# An antibody Fv against acetyl-CoA carboxylase

The antibody covers a surface of *Lacticaseibacillus* acetyl-CoA carboxylase formed by a helix, the loop leaving it, and neighboring strands and loops.

Target sequence: MNKDAKIICDRIDQHFHPRRNHQYHIDVVNVSFLGKFNFFYKDMSKTERQRSIPLHSVESQDIEYLQQILRGISEHTNLSFEFHGFINGERWASNDRIIERQPSEMELSDGNPF

Starting Fv: VH: QITLKESGPTLVKPTQTLTLTCSFSGFSLSKGGVDVGWIRQPPGKALEWLALIYYDDDTEHTTSLKTRLTISKDTSKNQVVLTMTNMDPVDTATYYCARMSGSLYGNYYYPAIWGQGTTVTVSS VL: ELVLTQPPSVSAAPGQKVTISCSGSSSKFGRLLVSWYQQLPGTAPKLLIYDNNERPSGIPDRFSGSKSGTSATLGITGLQTGDEADYYCGTAASSNNPGVFGGGTELTVL

Here is the predicted structure of the unmutated complex.
Amino acid sequence: MNKDAKIICDRIDQHFHPRRNHQYHIDVVNVSFLGKFNFFYKDMSKTERQRSIPLHSVESQDIEYLQQILRGISEHTNLSFEFHGFINGERWASNDRIIERQPSEMELSDGNPF
Amino acid sequence: QITLKESGPTLVKPTQTLTLTCSFSGFSLSKGGVDVGWIRQPPGKALEWLALIYYDDDTEHTTSLKTRLTISKDTSKNQVVLTMTNMDPVDTATYYCARMSGSLYGNYYYPAIWGQGTTVTVSS
Amino acid sequence: ELVLTQPPSVSAAPGQKVTISCSGSSSKFGRLLVSWYQQLPGTAPKLLIYDNNERPSGIPDRFSGSKSGTSATLGITGLQTGDEADYYCGTAASSNNPGVFGGGTELTVL
């Protein structure tokens, strides 16, 4: 397993306790002007309060390297990914699919807790 | 090491209800964000999806069998249970459970780790 | 309804390359993600390829996948006698669709 993926997976296992009426996902935040990918565990509940737990920060802009990390995580857990801070129309390295990004860039550029 | 094992009756009479259990070793259904699927294979025929249970207990079923299938999870026993009503000889197959892995490109799932399968014969 | 069509059988000699096709009956196949499974005689299926061309950890790079239009292809190079198996294509499961499997292809290594 990729070293960065292992760190993320270990941190997910430390925090993940599935509860009724909770939705969970992993935010992948491309902070391109800092050269980083930031990973967050998100816990969404009916109580309106969401929880965001920092998992890891990766010093890279390489989409192919990001894909290696995501492969390791997806073999470990079925939590879904949400992609933030990617350029509109940006593509994955291994095929021609467009990265299905979330549209809010302001939250991504200033929200990194690392 | 992650393993799955199917268990249940090997012979069922027509009209009876089949109950199959998938038992997990090497991980806990209460800890991991893990989805589980059921697939069957009639003798000498192709694989056929049956049902999927997500880590949050949401479920999906193959449309043609939806009224006959129930899938549930018992985290205290680390098990997933498939129930299929009104069995017919055409339902004779090997039944597999599988631990799902996710896609890199969205909310899509693949059966990555399979149990060894259990053969169920439906006969008078 | 989507139907995935595979050749019933293919054969090749040890060391050669073989390809196995998977054709979708609908133009919707072009937007779907394809997986490939190996089923050795008397065993459970094993995931070889997911997301059209991605290999899980532990799958050697002599197994490859590609997808174009309404067709997907599994490639196997350096063919070994231990590769004799049935091979299935499938589409990914999702919240509204558990997916479908192809009819399977029997690979014989002569």

All structures and binding effects here are computed, and none has been checked by experiment. Each variant is compared with the baseline, the best design so far. Antibody residues are labeled heavy or light and numbered sequentially along each chain.

## 1. Heavy Gly33Ala

Heavy Gly33, in CDR-H1, hydrogen-bonds through its backbone to target Thr77 and Asn78. Predicted affinity for the Gly33Ala variant goes up, and it becomes the baseline.

Alanine keeps the backbone bond to Asn78 and rests against target Phe16 and Leu79. This nonpolar contact probably outweighs the loss of the Thr77 bond and another between heavy Gly102 and target Ser74.

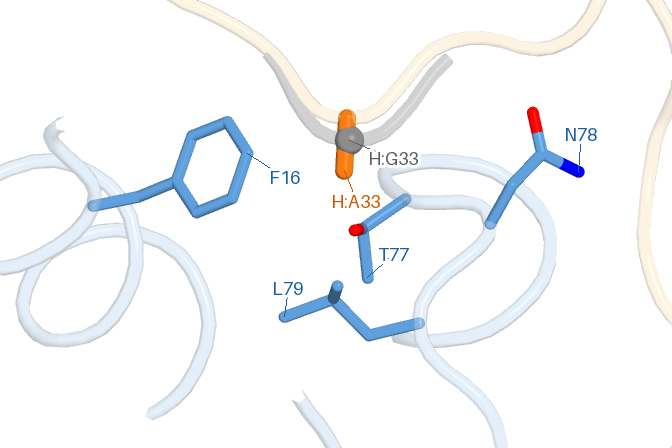
Heavy Gly33Ala, with the old residue gray, the new orange, and target Phe16, Thr77, Asn78 and Leu79 blue. Here and below, any dashes link polar atoms that lie close in one sampled model; the discussion ignores those that don't recur across predictions.

## 2. Heavy Arg99Ser

Heavy Arg99, in CDR-H3, hydrogen-bonds to the backbone of target His76. In the model, the Arg99Ser variant seems to bind far less strongly than the baseline, so arginine stays.

Serine finds no lasting partner, and heavy Ala33 and Asp35 lose their backbone bonds to target Asn78. That wider disturbance may matter more than the missing His76 bond.

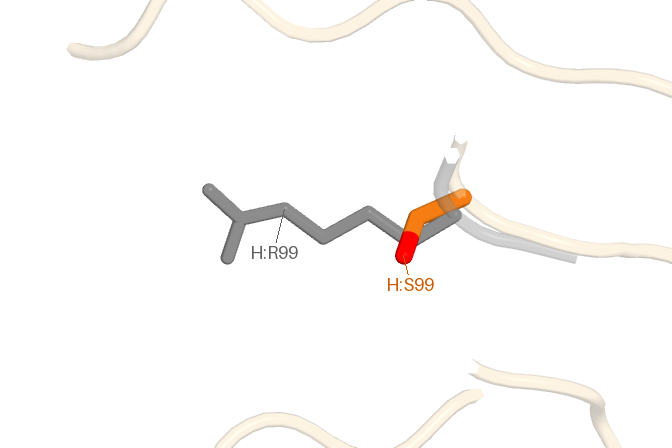
Heavy Arg99Ser, with the old binder overlaid on the new pose and no target residue near enough to draw.

## 3. Heavy Asn107Ser

Heavy Asn107, in CDR-H3, hydrogen-bonds to target Ser80. As modeled, the Asn107Ser variant looks like neither a better nor a worse binder, and it is set aside. Serine makes the same bond, suggesting that either small polar side chain serves.

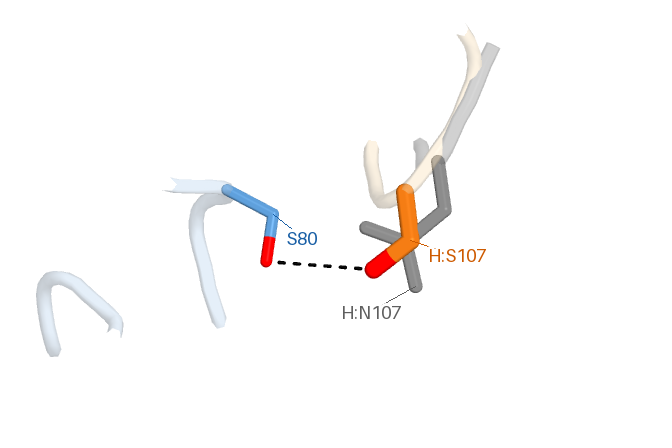
Heavy Asn107Ser beside target Ser80.

## 4. Light Ser57His

Light Ser57, in CDR-L2, hydrogen-bonds to target Glu75 through backbone and side chain. For the Ser57His variant, computed affinity stays level, and serine remains.

Histidine only grazes Glu75, while heavy Tyr105 gains contact with target Asn95. The lost bonds may be worth little, perhaps because water can replace them.

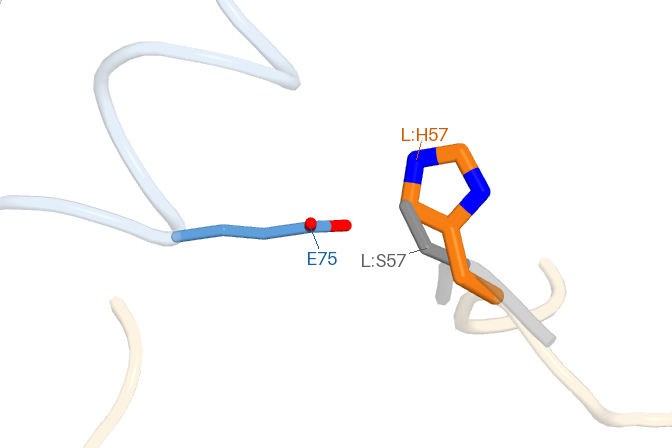
Light Ser57His beside target Glu75.

## 5. Heavy Tyr105Ser

Heavy Tyr105, in CDR-H3, lies against target Trp92 and Arg97 and hydrogen-bonds to Gln67, Ser94 and Asn95. The prediction for Tyr105Ser is a probable impairment, so the swap is dropped.

Serine merely brushes target Arg97 and Glu100. It has a hydroxyl but apparently lacks the reach and broad packing surface of the ring.

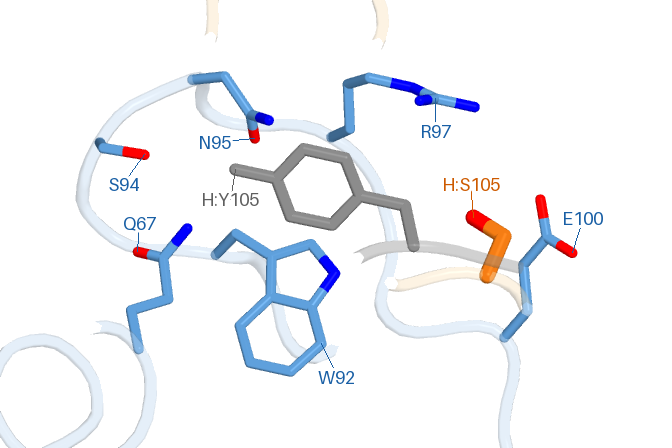
Heavy Tyr105Ser with target Gln67, Trp92, Ser94, Asn95, Arg97 and Glu100.

## 6. Heavy Leu104Ile

Heavy Leu104, in CDR-H3, sits against Leu70 and Arg71 of the target helix. With Leu104Ile in place, the modeled antibody appears to outbind the baseline, and the swap is kept.

Isoleucine retains those contacts and adds target Gln67, although heavy Tyr105 loses its bond to that residue. Branching closer to the backbone may fit the helix more snugly.

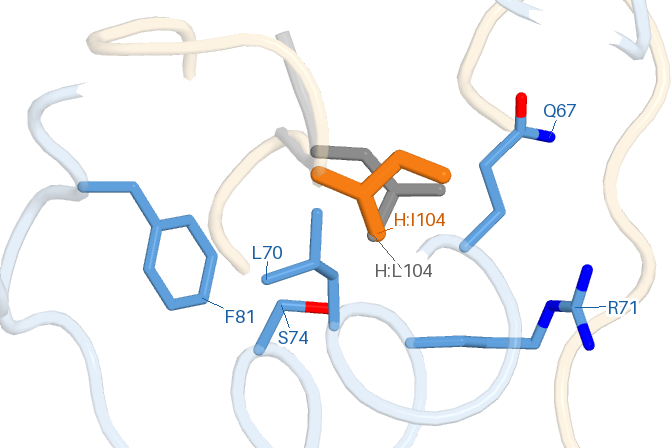
Heavy Leu104Ile with target Gln67, Leu70, Arg71, Ser74 and Phe81.

## 7. Heavy Gly102Lys

Heavy Gly102, in CDR-H3, has only glancing contact with target Ser74 and Asn78. Predicted affinity for the Gly102Lys variant goes up, making it the baseline.

Lysine lies along target Asn78 and hydrogen-bonds to it and to Ser80. Its long chain and polar tip probably grip this loop well enough to offset bonds lost elsewhere, including that from heavy Tyr55 to target Tyr24.

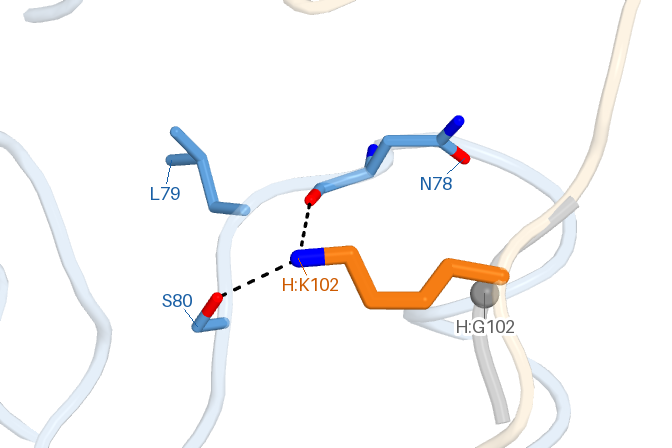
Heavy Gly102Lys with target Asn78, Leu79 and Ser80.

## 8. Heavy Ala33Ile and heavy Ser101Leu

Heavy Ala33 touches target Phe16 and Leu79 and bonds to the Asn78 backbone, while heavy Ser101, in CDR-H3, skims target Ser74 and Asn78. The modeled variant seems to bind less strongly than the baseline, and neither swap is kept.

Leucine meets target Ser74 and Glu75. Isoleucine retains the nonpolar contacts but loses the backbone bond, and heavy Tyr55 parts from target Phe16 and Leu79. Crowding is plausible, though either swap could be responsible.

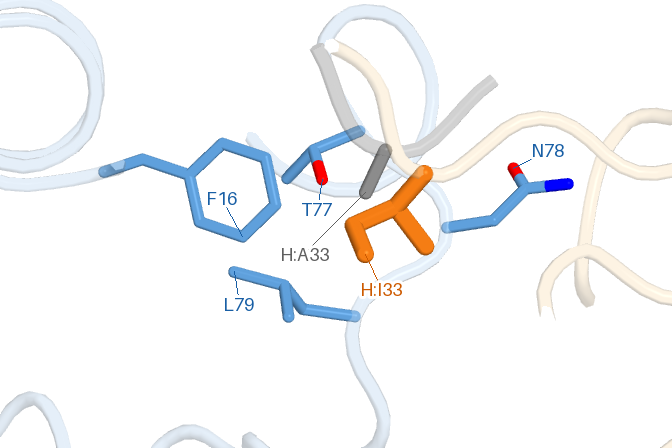
Heavy Ala33Ile with target Phe16, Thr77, Asn78 and Leu79.

## 9. Heavy Tyr109His

Heavy Tyr109, in CDR-H3, scarcely reaches target Asn78. The Tyr109His variant looks no better or worse in the prediction, so tyrosine stays.

Histidine makes no stable contact. Heavy Lys102 loses bonds to target Asn78 and Ser80 while heavy Tyr55 regains target Tyr24, shifts that may cancel.

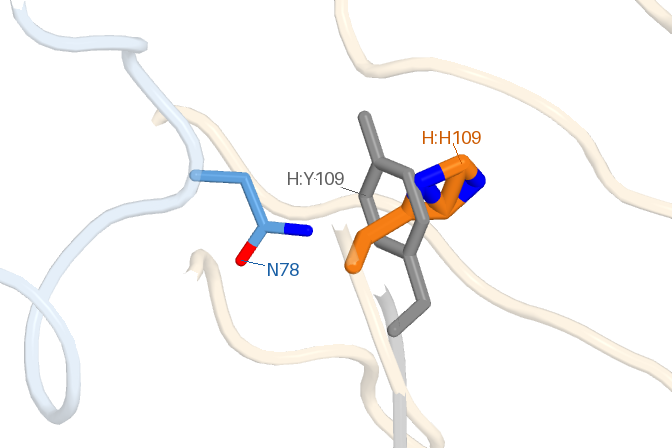
Heavy Tyr109His near target Asn78.

## 10. Heavy Tyr108Met

Heavy Tyr108, in CDR-H3, brushes target Arg97. For the Tyr108Met variant, expected affinity stays level, and the baseline stands. Methionine touches Arg97 just as lightly, suggesting that the ring contributes little.

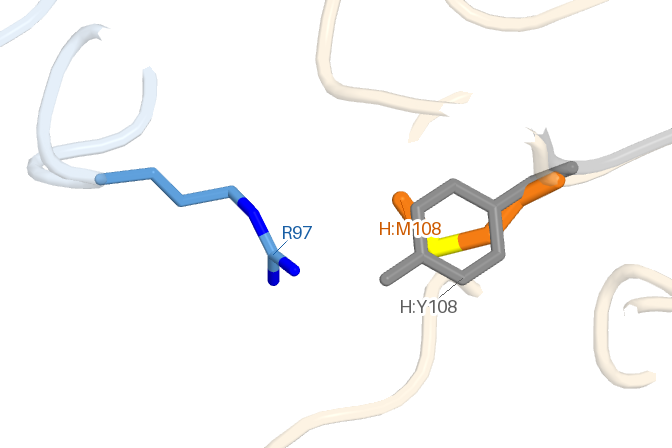
Heavy Tyr108Met near target Arg97.

## 11. Heavy Met100Leu

Heavy Met100, in CDR-H3, hydrogen-bonds through its backbone to target Asn78. Met100Leu is computed to be a probable wash and is not carried forward. Leucine preserves the bond, presumably because either side chain supports the same backbone position.

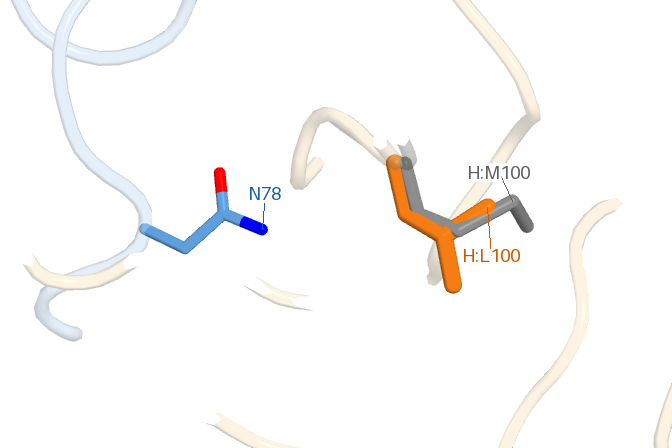
Heavy Met100Leu beside target Asn78.

## 12. Heavy Ile104Asp

Heavy Ile104 rests on target Gln67, Leu70 and Arg71. With Ile104Asp in place, the antibody is predicted to underperform the baseline by a wide margin, so isoleucine stays.

The variant cannot be placed reliably on the target, leaving its contacts unknown. A likely cause is the cost of burying a charge against nonpolar surface, even with Arg71 nearby.

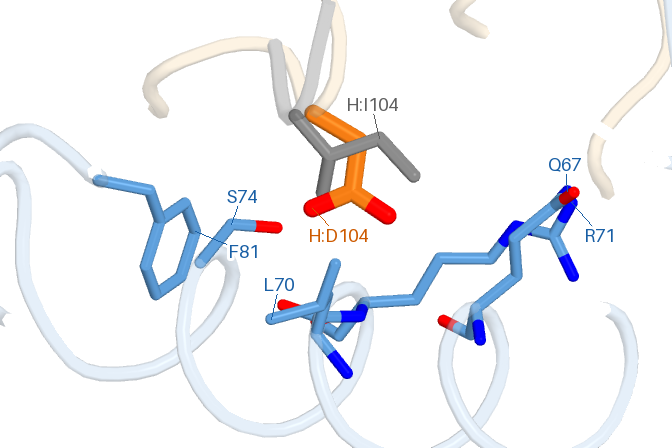
Heavy Ile104Asp overlaid on the earlier pose, with target Gln67, Leu70, Arg71, Ser74 and Phe81.

## 13. Heavy Arg99Asn and light Glu54Leu

Heavy Arg99 bonds to the target His76 backbone, while light Glu54, in CDR-L2, lies against target Arg71 in a salt bridge. Predicted affinity stays about the same, and neither swap is adopted.

Both links disappear, with leucine only grazing Arg71. New packing by heavy Ala33, Tyr55 and Lys102, against target Asn78, Tyr24 and Leu79 respectively, may compensate. The contacts do not settle why this pair fares so differently from heavy Arg99Ser.

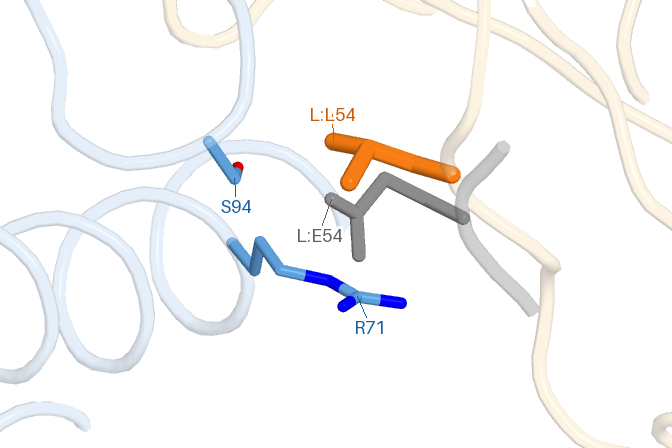
Light Glu54Leu with target Arg71 and Ser94.

## 14. Heavy Gly32Met and light Glu54Pro

Heavy Gly32, in CDR-H1, skims target Phe16, and light Glu54 pairs with target Arg71. The modeled variant seems to bind more strongly than the baseline, and both swaps are kept.

Methionine settles against target His76, while proline touches Arg71 without a salt bridge. Added packing or a stiffer light-chain loop could explain the gain, but neither swap can be credited alone.

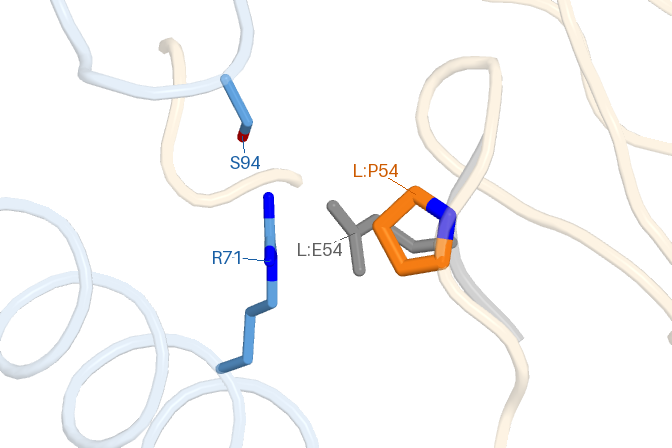
Light Glu54Pro with target Arg71 and Ser94.

## 15. Heavy Lys31Ala

Heavy Lys31, in CDR-H1, makes faint contact with target Phe16. As modeled, the Lys31Ala variant looks like neither a better nor a worse binder, so lysine remains.

Alanine is similarly peripheral, which probably explains the tolerance. A new bond from light Tyr50 to target Glu75 brings no evident benefit.

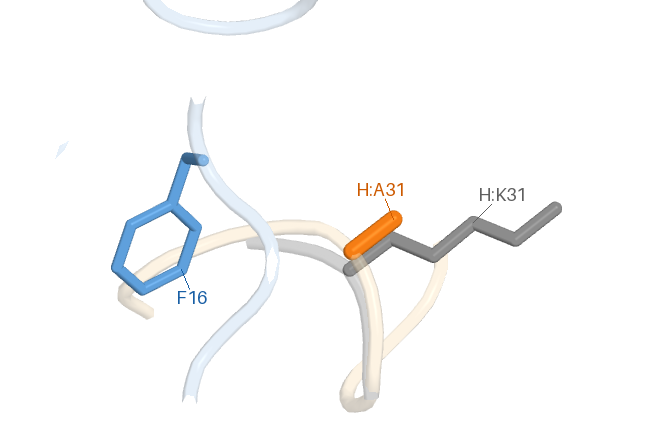
Heavy Lys31Ala near target Phe16.

## What the target wants

The best design carries heavy Gly32Met, Gly33Ala, Gly102Lys and Leu104Ile with light Glu54Pro. Its interface is modeled with confidence, and it is predicted to bind far better than the start.

Final Fv: VH: QITLKESGPTLVKPTQTLTLTCSFSGFSLSKMAVDVGWIRQPPGKALEWLALIYYDDDTEHTTSLKTRLTISKDTSKNQVVLTMTNMDPVDTATYYCARMSKSIYGNYYYPAIWGQGTTVTVSS VL: ELVLTQPPSVSAAPGQKVTISCSGSSSKFGRLLVSWYQQLPGTAPKLLIYDNNPRPSGIPDRFSGSKSGTSATLGITGLQTGDEADYYCGTAASSNNPGVFGGGTELTVL

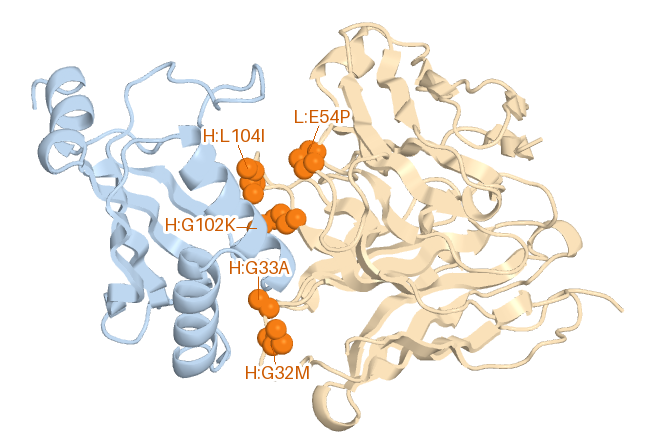
The final complex, with the target pale blue, the antibody pale orange and the changed side chains as orange spheres.

The predictions favor an interface carried by the heavy chain. Around target Asn78, they prefer a small nonpolar alanine at heavy 33, a long, hydrogen-bonding lysine at heavy 102, and preserved backbone bonds. The target helix suits a branched hydrophobic residue at heavy 104, and target Trp92 and Arg97 suit tyrosine at heavy 105. Methionine at heavy 32 and proline at light 54 are favored as a pair, with no need for the salt bridge to target Arg71.

The predictions argue against aspartate at heavy 104, serine at heavy 99 or 105, and added bulk at heavy 33 and 101 together.